The target is TsaE, a tRNA threonylcarbamoyladenosine biosynthesis protein from Pseudomonadota.

Target sequence: MPIEHQTLADEAATLALGASLAARLTGGGCVYLEGDLGAGKTTLVRGILRAMGHEGAVKSPTYTIVEPYELGDVHIYHFDLYRLADPEELELIGVRDYFGSGDLCLLEWPERGAGVAPPPDLIITLAVDGHGRKATLDWVGD

Starting minibinder: SEEKRRRRKRKQMKFLQDYIKTRTLLDELANEPLTKKEIEEIVEKLEELLEILQEQIDNVDDDYEDDRELQKKYLKKLIKRFKKLKKEKLQ

Computed backbone of the complex, before any changes:
Amino acid sequence: MPIEHQTLADEAATLALGASLAARLTGGGCVYLEGDLGAGKTTLVRGILRAMGHEGAVKSPTYTIVEPYELGDVHIYHFDLYRLADPEELELIGVRDYFGSGDLCLLEWPERGAGVAPPPDLIITLAVDGHGRKATLDWVGD
Amino acid sequence: SEEKRRRRKRKQMKFLQDYIKTRTLLDELANEPLTKKEIEEIVEKLEELLEILQEQIDNVDDDYEDDRELQKKYLKKLIKRFKKLKKEKLQ
């Protein structure tokens, strides 16, 4: 599958990318969000959630690990796995229940859950690119 | 039922959050330079958090006995680590 590439000039571009993905994500799935601190992962999540109808604040759940969003019939779980000591801690939330259920899982720092976190349907990588950011989108299995 | 699964997920999320909070405080106890007063305060907080985790296990619905058993396994790890650190750090 060809990997998509996009240059993101500013925060508005990152929000717009998130918004453009929302329609494909309403059926559920698992999205890995890769990139260093400050690369725009949470801004991208905000764009996705706003496009799905969320009207409140969106912050990375760095200390709470997971933040649920119930948007009509769509259930979204935003994870920040940075503070996991061991991937097996994810077993406490029954990660298998998040696949095949129609729920959407958005995982920041997915490598911290390696071996236990569900495999992704989409991997988004954000990185510094000259004057802005670049995004790569890998639709796994397409 | 969907309502029952959502309630289960919320309980699992709460347990994970409190578990990580407890482990993080254990890491602080183990690794930070602390005064005797600070050690005593952290030990008291850890005892409270371990009680909260035990209460959550007690409240797991009978239909989700596997959840309760997994939570017990993780709580036992915290308790074992806590007892060792408490002995090492207090007179």

All structures and binding changes here are computed predictions, not experimental observations.

## Candidate 1: F15T/L70I

The binder's F15, on helix 1, rests against target L92, and its L70, on helix 3, against target E91 and L92. Would the binder be predicted to bind better or worse after F15T/L70I?

Result: Far worse, apparently. No reliable bound arrangement emerges. Hydrophobic cover for L92 may have suffered, but neither substitution can be blamed individually. The starting design remains the parent, the best design so far.

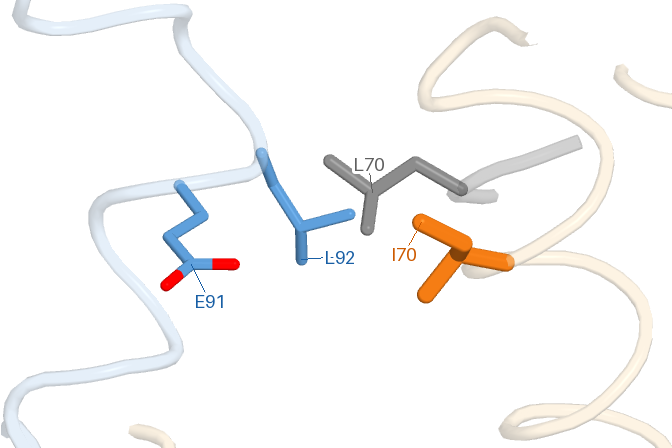
L70I laid onto the parent's pose near target E91 and L92, with the old side chain gray, the new one orange and target residues blue. Here and below, any dashes link polar atoms that lie close in one sampled model; only those that persist from model to model count as bonds in the text.

## Candidate 2: L16F

On helix 1, binder L16 touches target E89, L92 and I93. May I ask whether L16F is bad news for predicted binding?

Result: No, it's good news. F16 keeps L92 and I93 and trades E89 for target I65 and V66, so the larger ring probably fills this hydrophobic patch more fully. Nearby, binder Y19 gains a hydrogen bond to target E89, while binder F15 and Q17 lose contacts. L16F is carried forward.

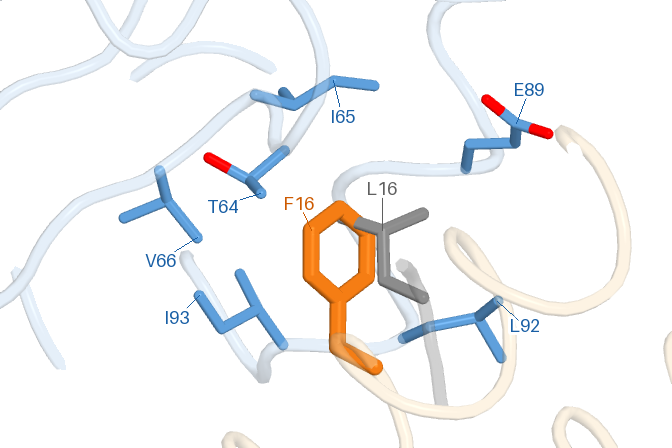
L16F among target I65, V66, E89, L92 and I93.

## Candidate 3: L70T

Binder L70 lies against target E91 and L92. Is it correct to say that L70T outperforms the parent in predicted binding?

Result: Incorrect; performance is on par. The smaller, polar threonine keeps E91 and lets go of L92, suggesting that this particular contact contributes little. The parent stays.

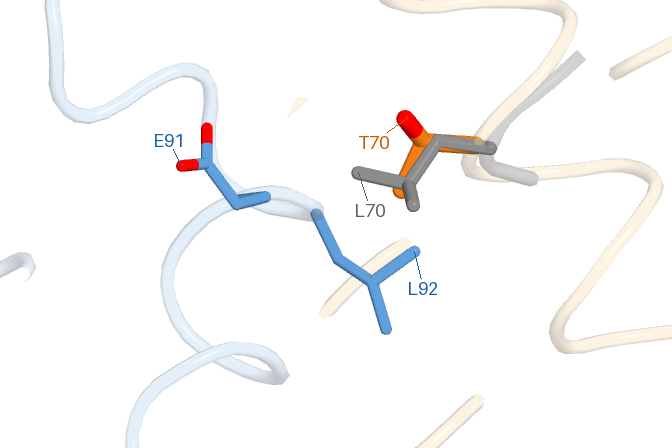
L70T beside target E91 and L92.

## Candidate 4: F16Y

Binder F16 sits among target I65, V66, L92 and I93. Should we expect better or worse binding after F16Y, which adds only a hydroxyl?

Result: Far worse, by the prediction. Y16 retains those neighbors and adds target E89, so lost contacts are not the explanation. A likely cause is the cost of burying a polar hydroxyl without a hydrogen-bond partner. F16 is kept.

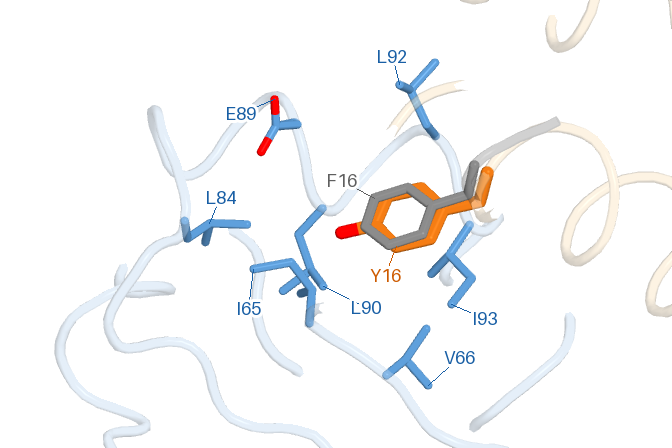
F16Y surrounded by target I65, V66, E89, L92 and I93.

## Candidate 5: R6E

Early in helix 1, binder R6 leans on target H75 and forms a salt bridge with target D103. Is the charge reversal R6E bad news for modelled binding?

Result: No, neither good nor bad. E6 only grazes H75 and the bridge is gone. New contacts may compensate: binder M13 meets target Y98, and binder D67 pairs with target R96. The parent is unchanged.

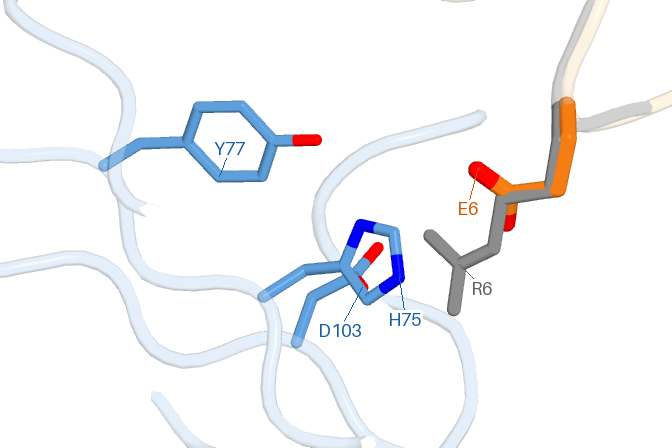
R6E near target H75, Y77 and D103.

## Candidate 6: K73E

On helix 3, binder K73 makes a salt bridge with target E88. Is it correct to expect K73E to bind better than the parent?

Result: Incorrect; the two are predicted to be level. E73 has no lasting contact with the target. The bridge seems dispensable, as salt bridges exposed to water often are. The parent keeps K73.

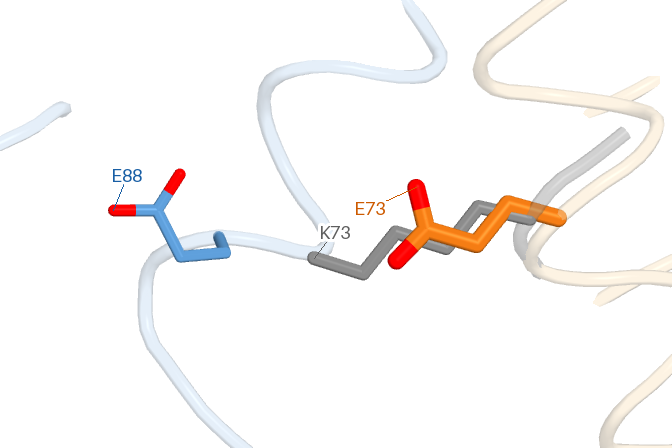
K73E beside target E88.

## Candidate 7: L70V

Return to binder L70 and its target neighbors E91 and L92. Would computed binding be better or worse after L70V?

Result: Neither, it should be similar. Valine holds L92 and gives up E91, the reverse of threonine, while binder K9 and M13 pick up target Y98. Position 70 appears to tolerate smaller side chains, and the parent stands.

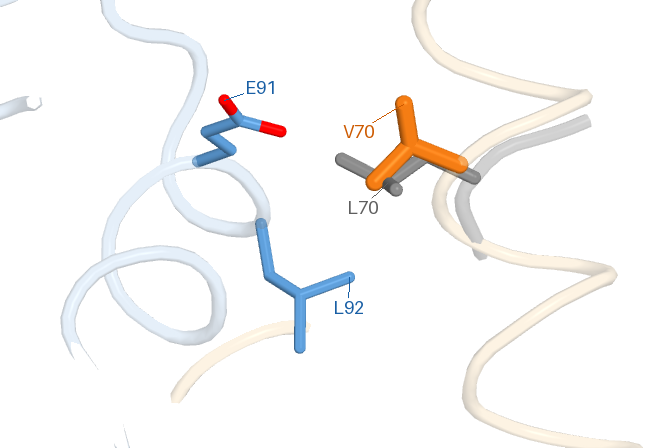
L70V next to target E91 and L92.

## Candidate 8: K73L

K73L puts a hydrophobic side chain in place of the binder lysine that pairs with target E88. Might that be bad news for predicted binding?

Result: Yes, very bad news. L73 finds no steady partner on the target. Since K73E loses the same bridge harmlessly, the contacts do not explain the drop. Perhaps this site prefers a water-friendly side chain of either charge. K73 stays.

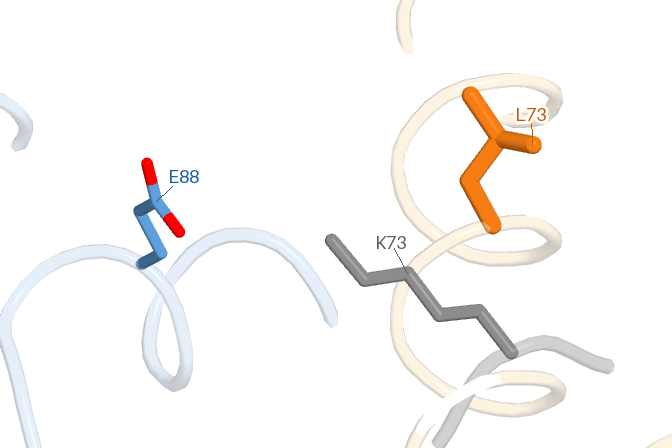
K73L near target E88.

## Candidate 9: K9Q/M13I

On helix 1, binder K9 forms a salt bridge with target D103, and binder M13 touches target V66, Y77 and I93. Is it correct to say that K9Q/M13I beats the parent in modelled binding?

Result: Incorrect; it is on par. Q9 hydrogen-bonds to target Y77, D103 and the backbone of D97, while I13 keeps Y77 and I93 but loses V66. Gains and losses may cancel, though the pair hides each substitution's effect. The parent is retained.

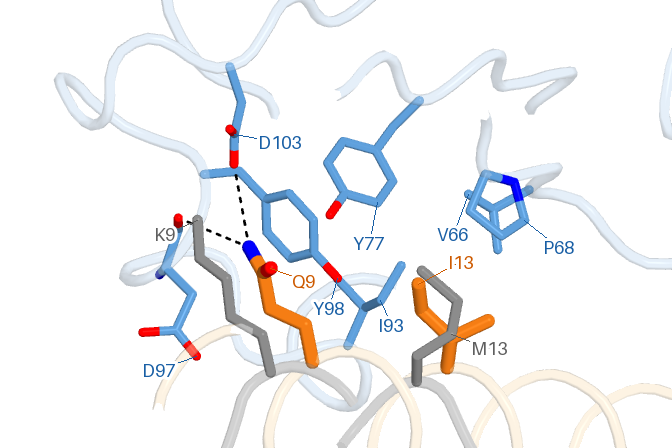
K9Q/M13I with target V66, Y77, I93, D97 and D103.

## Candidate 10: R10H/R23F

Binder R10 only brushes target E70. Farther along helix 1, R23 hydrogen-bonds to the backbone of target R83, lies against A85 and E89, and forms a salt bridge with E89. Would predicted binding be better or worse after R10H/R23F?

Result: Much worse, apparently. The binder cannot be placed on the target with confidence. Phenylalanine can make neither of R23's polar interactions, which makes it the likelier cause, although both substitutions arrive together. Neither is kept.

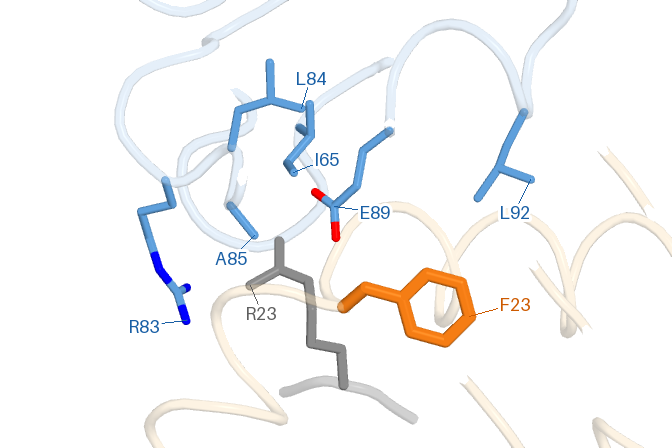
R23F laid onto the parent's pose near target R83, A85 and E89.

## Candidate 11: R23D

Now binder R23 changes alone, opposite target R83, A85 and E89. May I ask whether R23D is bad news for computed binding?

Result: Yes, and by a wide margin. Again there is no dependable pose. Aspartate is probably too short to reach the R83 backbone, and it brings a negative charge toward E89. The parent keeps its arginine.

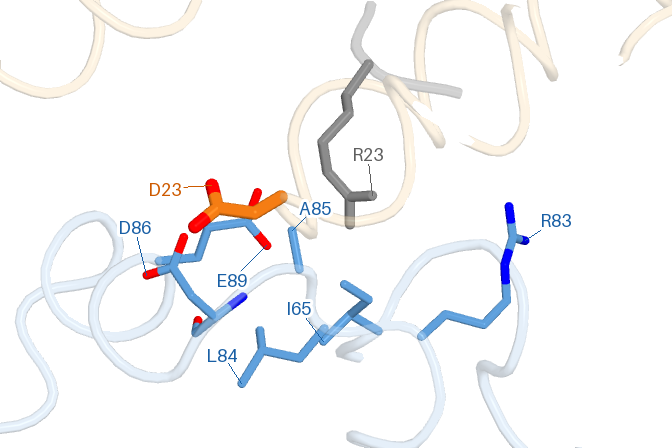
R23D laid onto the parent's pose near target R83, A85, D86 and E89.

## Candidate 12: R6A/R23I

Binder R6 engages target H75 and D103, and binder R23 engages target R83, A85 and E89. Is it correct to expect R6A/R23I to outperform the parent?

Result: Incorrect; it is predicted to underperform badly, with no trustworthy pose. R6A is not tested alone, but the tolerance of R6E and the failure of R23D point toward the loss of R23. The parent stays.

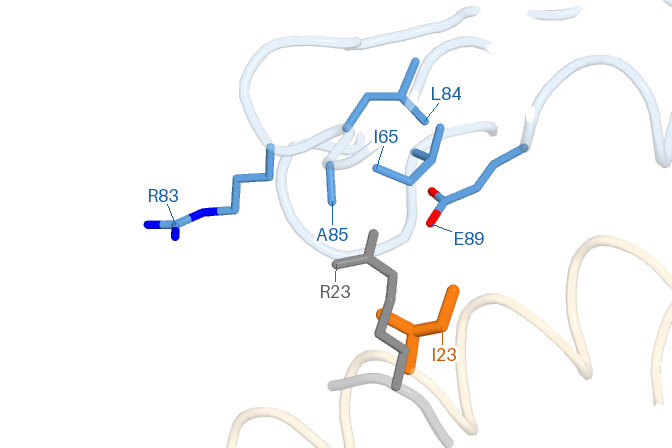
R23I with target I65, R83, A85 and E89.

## Candidate 13: T24L

On helix 1, binder T24 scarcely reaches target Y63. Would the binder be expected to bind better or worse after T24L?

Result: Better, in the prediction. L24 settles against target Y63 and R83, and its longer nonpolar side chain plausibly suits the tyrosine ring and the arginine's hydrocarbon stem. Binder R6 and K9 also gain hydrogen bonds. T24L joins the parent.

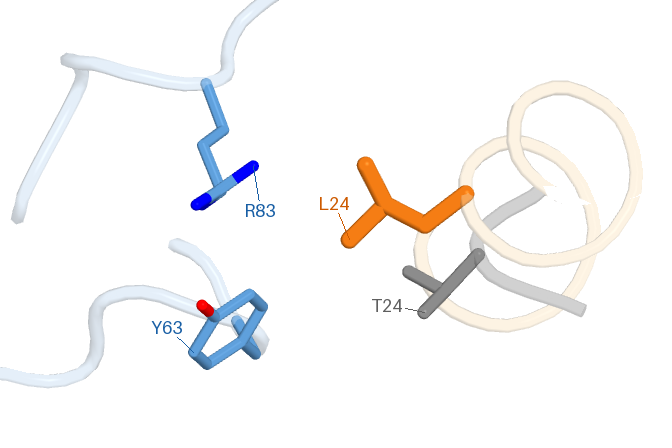
T24L beside target Y63 and R83.

## Candidate 14: K9Q

In this parent, binder K9 touches target D97 and Y98, makes backbone-involving hydrogen bonds with both, and forms a salt bridge with target D103. Is K9Q bad news for predicted binding?

Result: No, it's good news. Yet Q9 only skims target Y77, Y98 and D103, so its own contacts do not explain the gain. The helix may settle differently: binder F15 regains target L92 and binder F16 gains target E89, although binder M13 and I20 lose contacts. K9Q is carried forward.

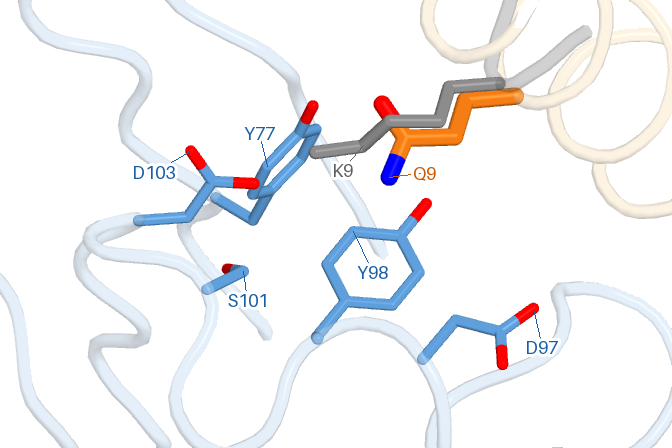
K9Q near target Y77, D97, Y98 and D103.

## Candidate 15: Q12R/M13I

On helix 1, binder Q12 rests on target I93, and binder M13 on target V66 and Y77. Is it correct to say that Q12R/M13I outperforms the parent in predicted binding?

Result: Correct; it does. R12 keeps I93 and adds a salt bridge to target D97, while I13 keeps Y77 and exchanges V66 for target P68. The charge pair, the altered packing or both could be responsible. Both substitutions enter the parent.

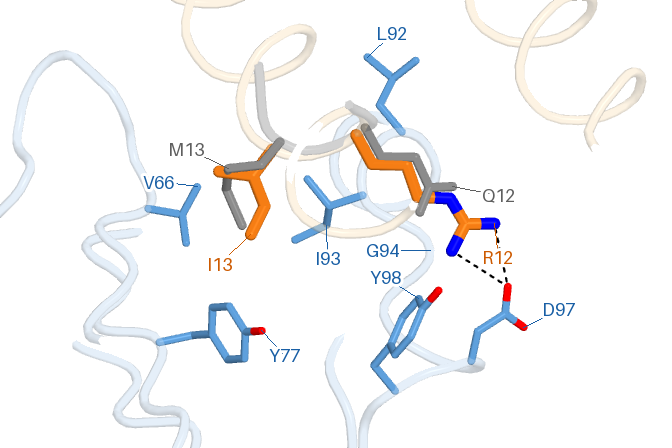
Q12R/M13I with target V66, Y77, I93 and D97.

## Candidate 16: R10H

Binder R10 now forms a salt bridge with target E70. Is R10H bad news for modelled binding?

Result: No, neither good nor bad. H10 makes no persistent target contact, so the bridge seems to add little. Although the parent differs, this also supports R23F as the trouble in candidate 10. R10 is retained.

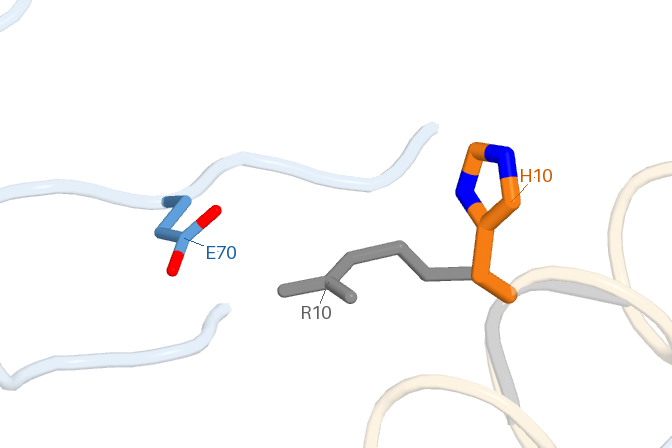
R10H beside target E70.

## What the predictions favor

The best design is candidate 15, which carries K9Q/Q12R/M13I/L16F/T24L. It is predicted to bind far better than the start, with a confidently modelled interface.

Final sequence: SEEKRRRRQRKRIKFFQDYIKTRLLLDELANEPLTKKEIEEIVEKLEELLEILQEQIDNVDDDYEDDRELQKKYLKKLIKRFKKLKKEKLQ

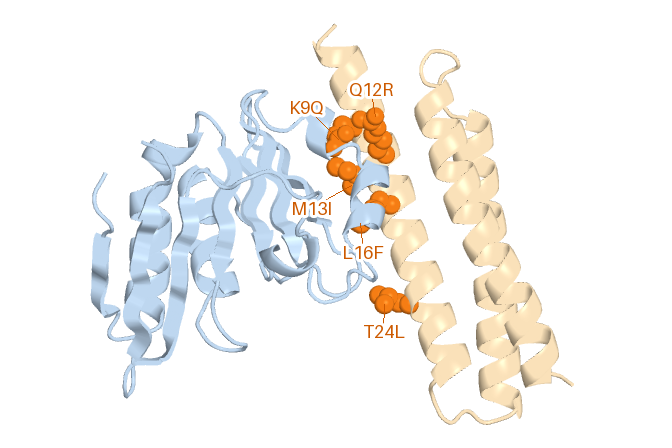
The whole final complex, with the target pale blue, the binder pale orange and side chains that differ from the start as orange spheres.

The predictions favor an interface carried mainly by binder helix 1. Position 16 does best with phenylalanine, set against the target's hydrophobic I65, V66, L90, L92 and I93. Position 23 calls for arginine, which reaches both target E89 and the backbone of target R83. Leucine at 24 extends the packing to target Y63. Binder F15 and Y19, with L70 and Y74 from helix 3, surround target L92.

Earlier in helix 1, the predictions favor glutamine at 9 and, as a pair, arginine at 12 facing target D97 with isoleucine at 13 against target P68 and Y77. Binder positions 6, 10 and 70 tolerate the single substitutions tried, and position 73 accepts lysine or glutamate, so a modelled salt bridge is not always an important one.

The predictions argue against tyrosine at 16, leucine at 73, the F15T/L70I combination, and giving up the arginine at 23.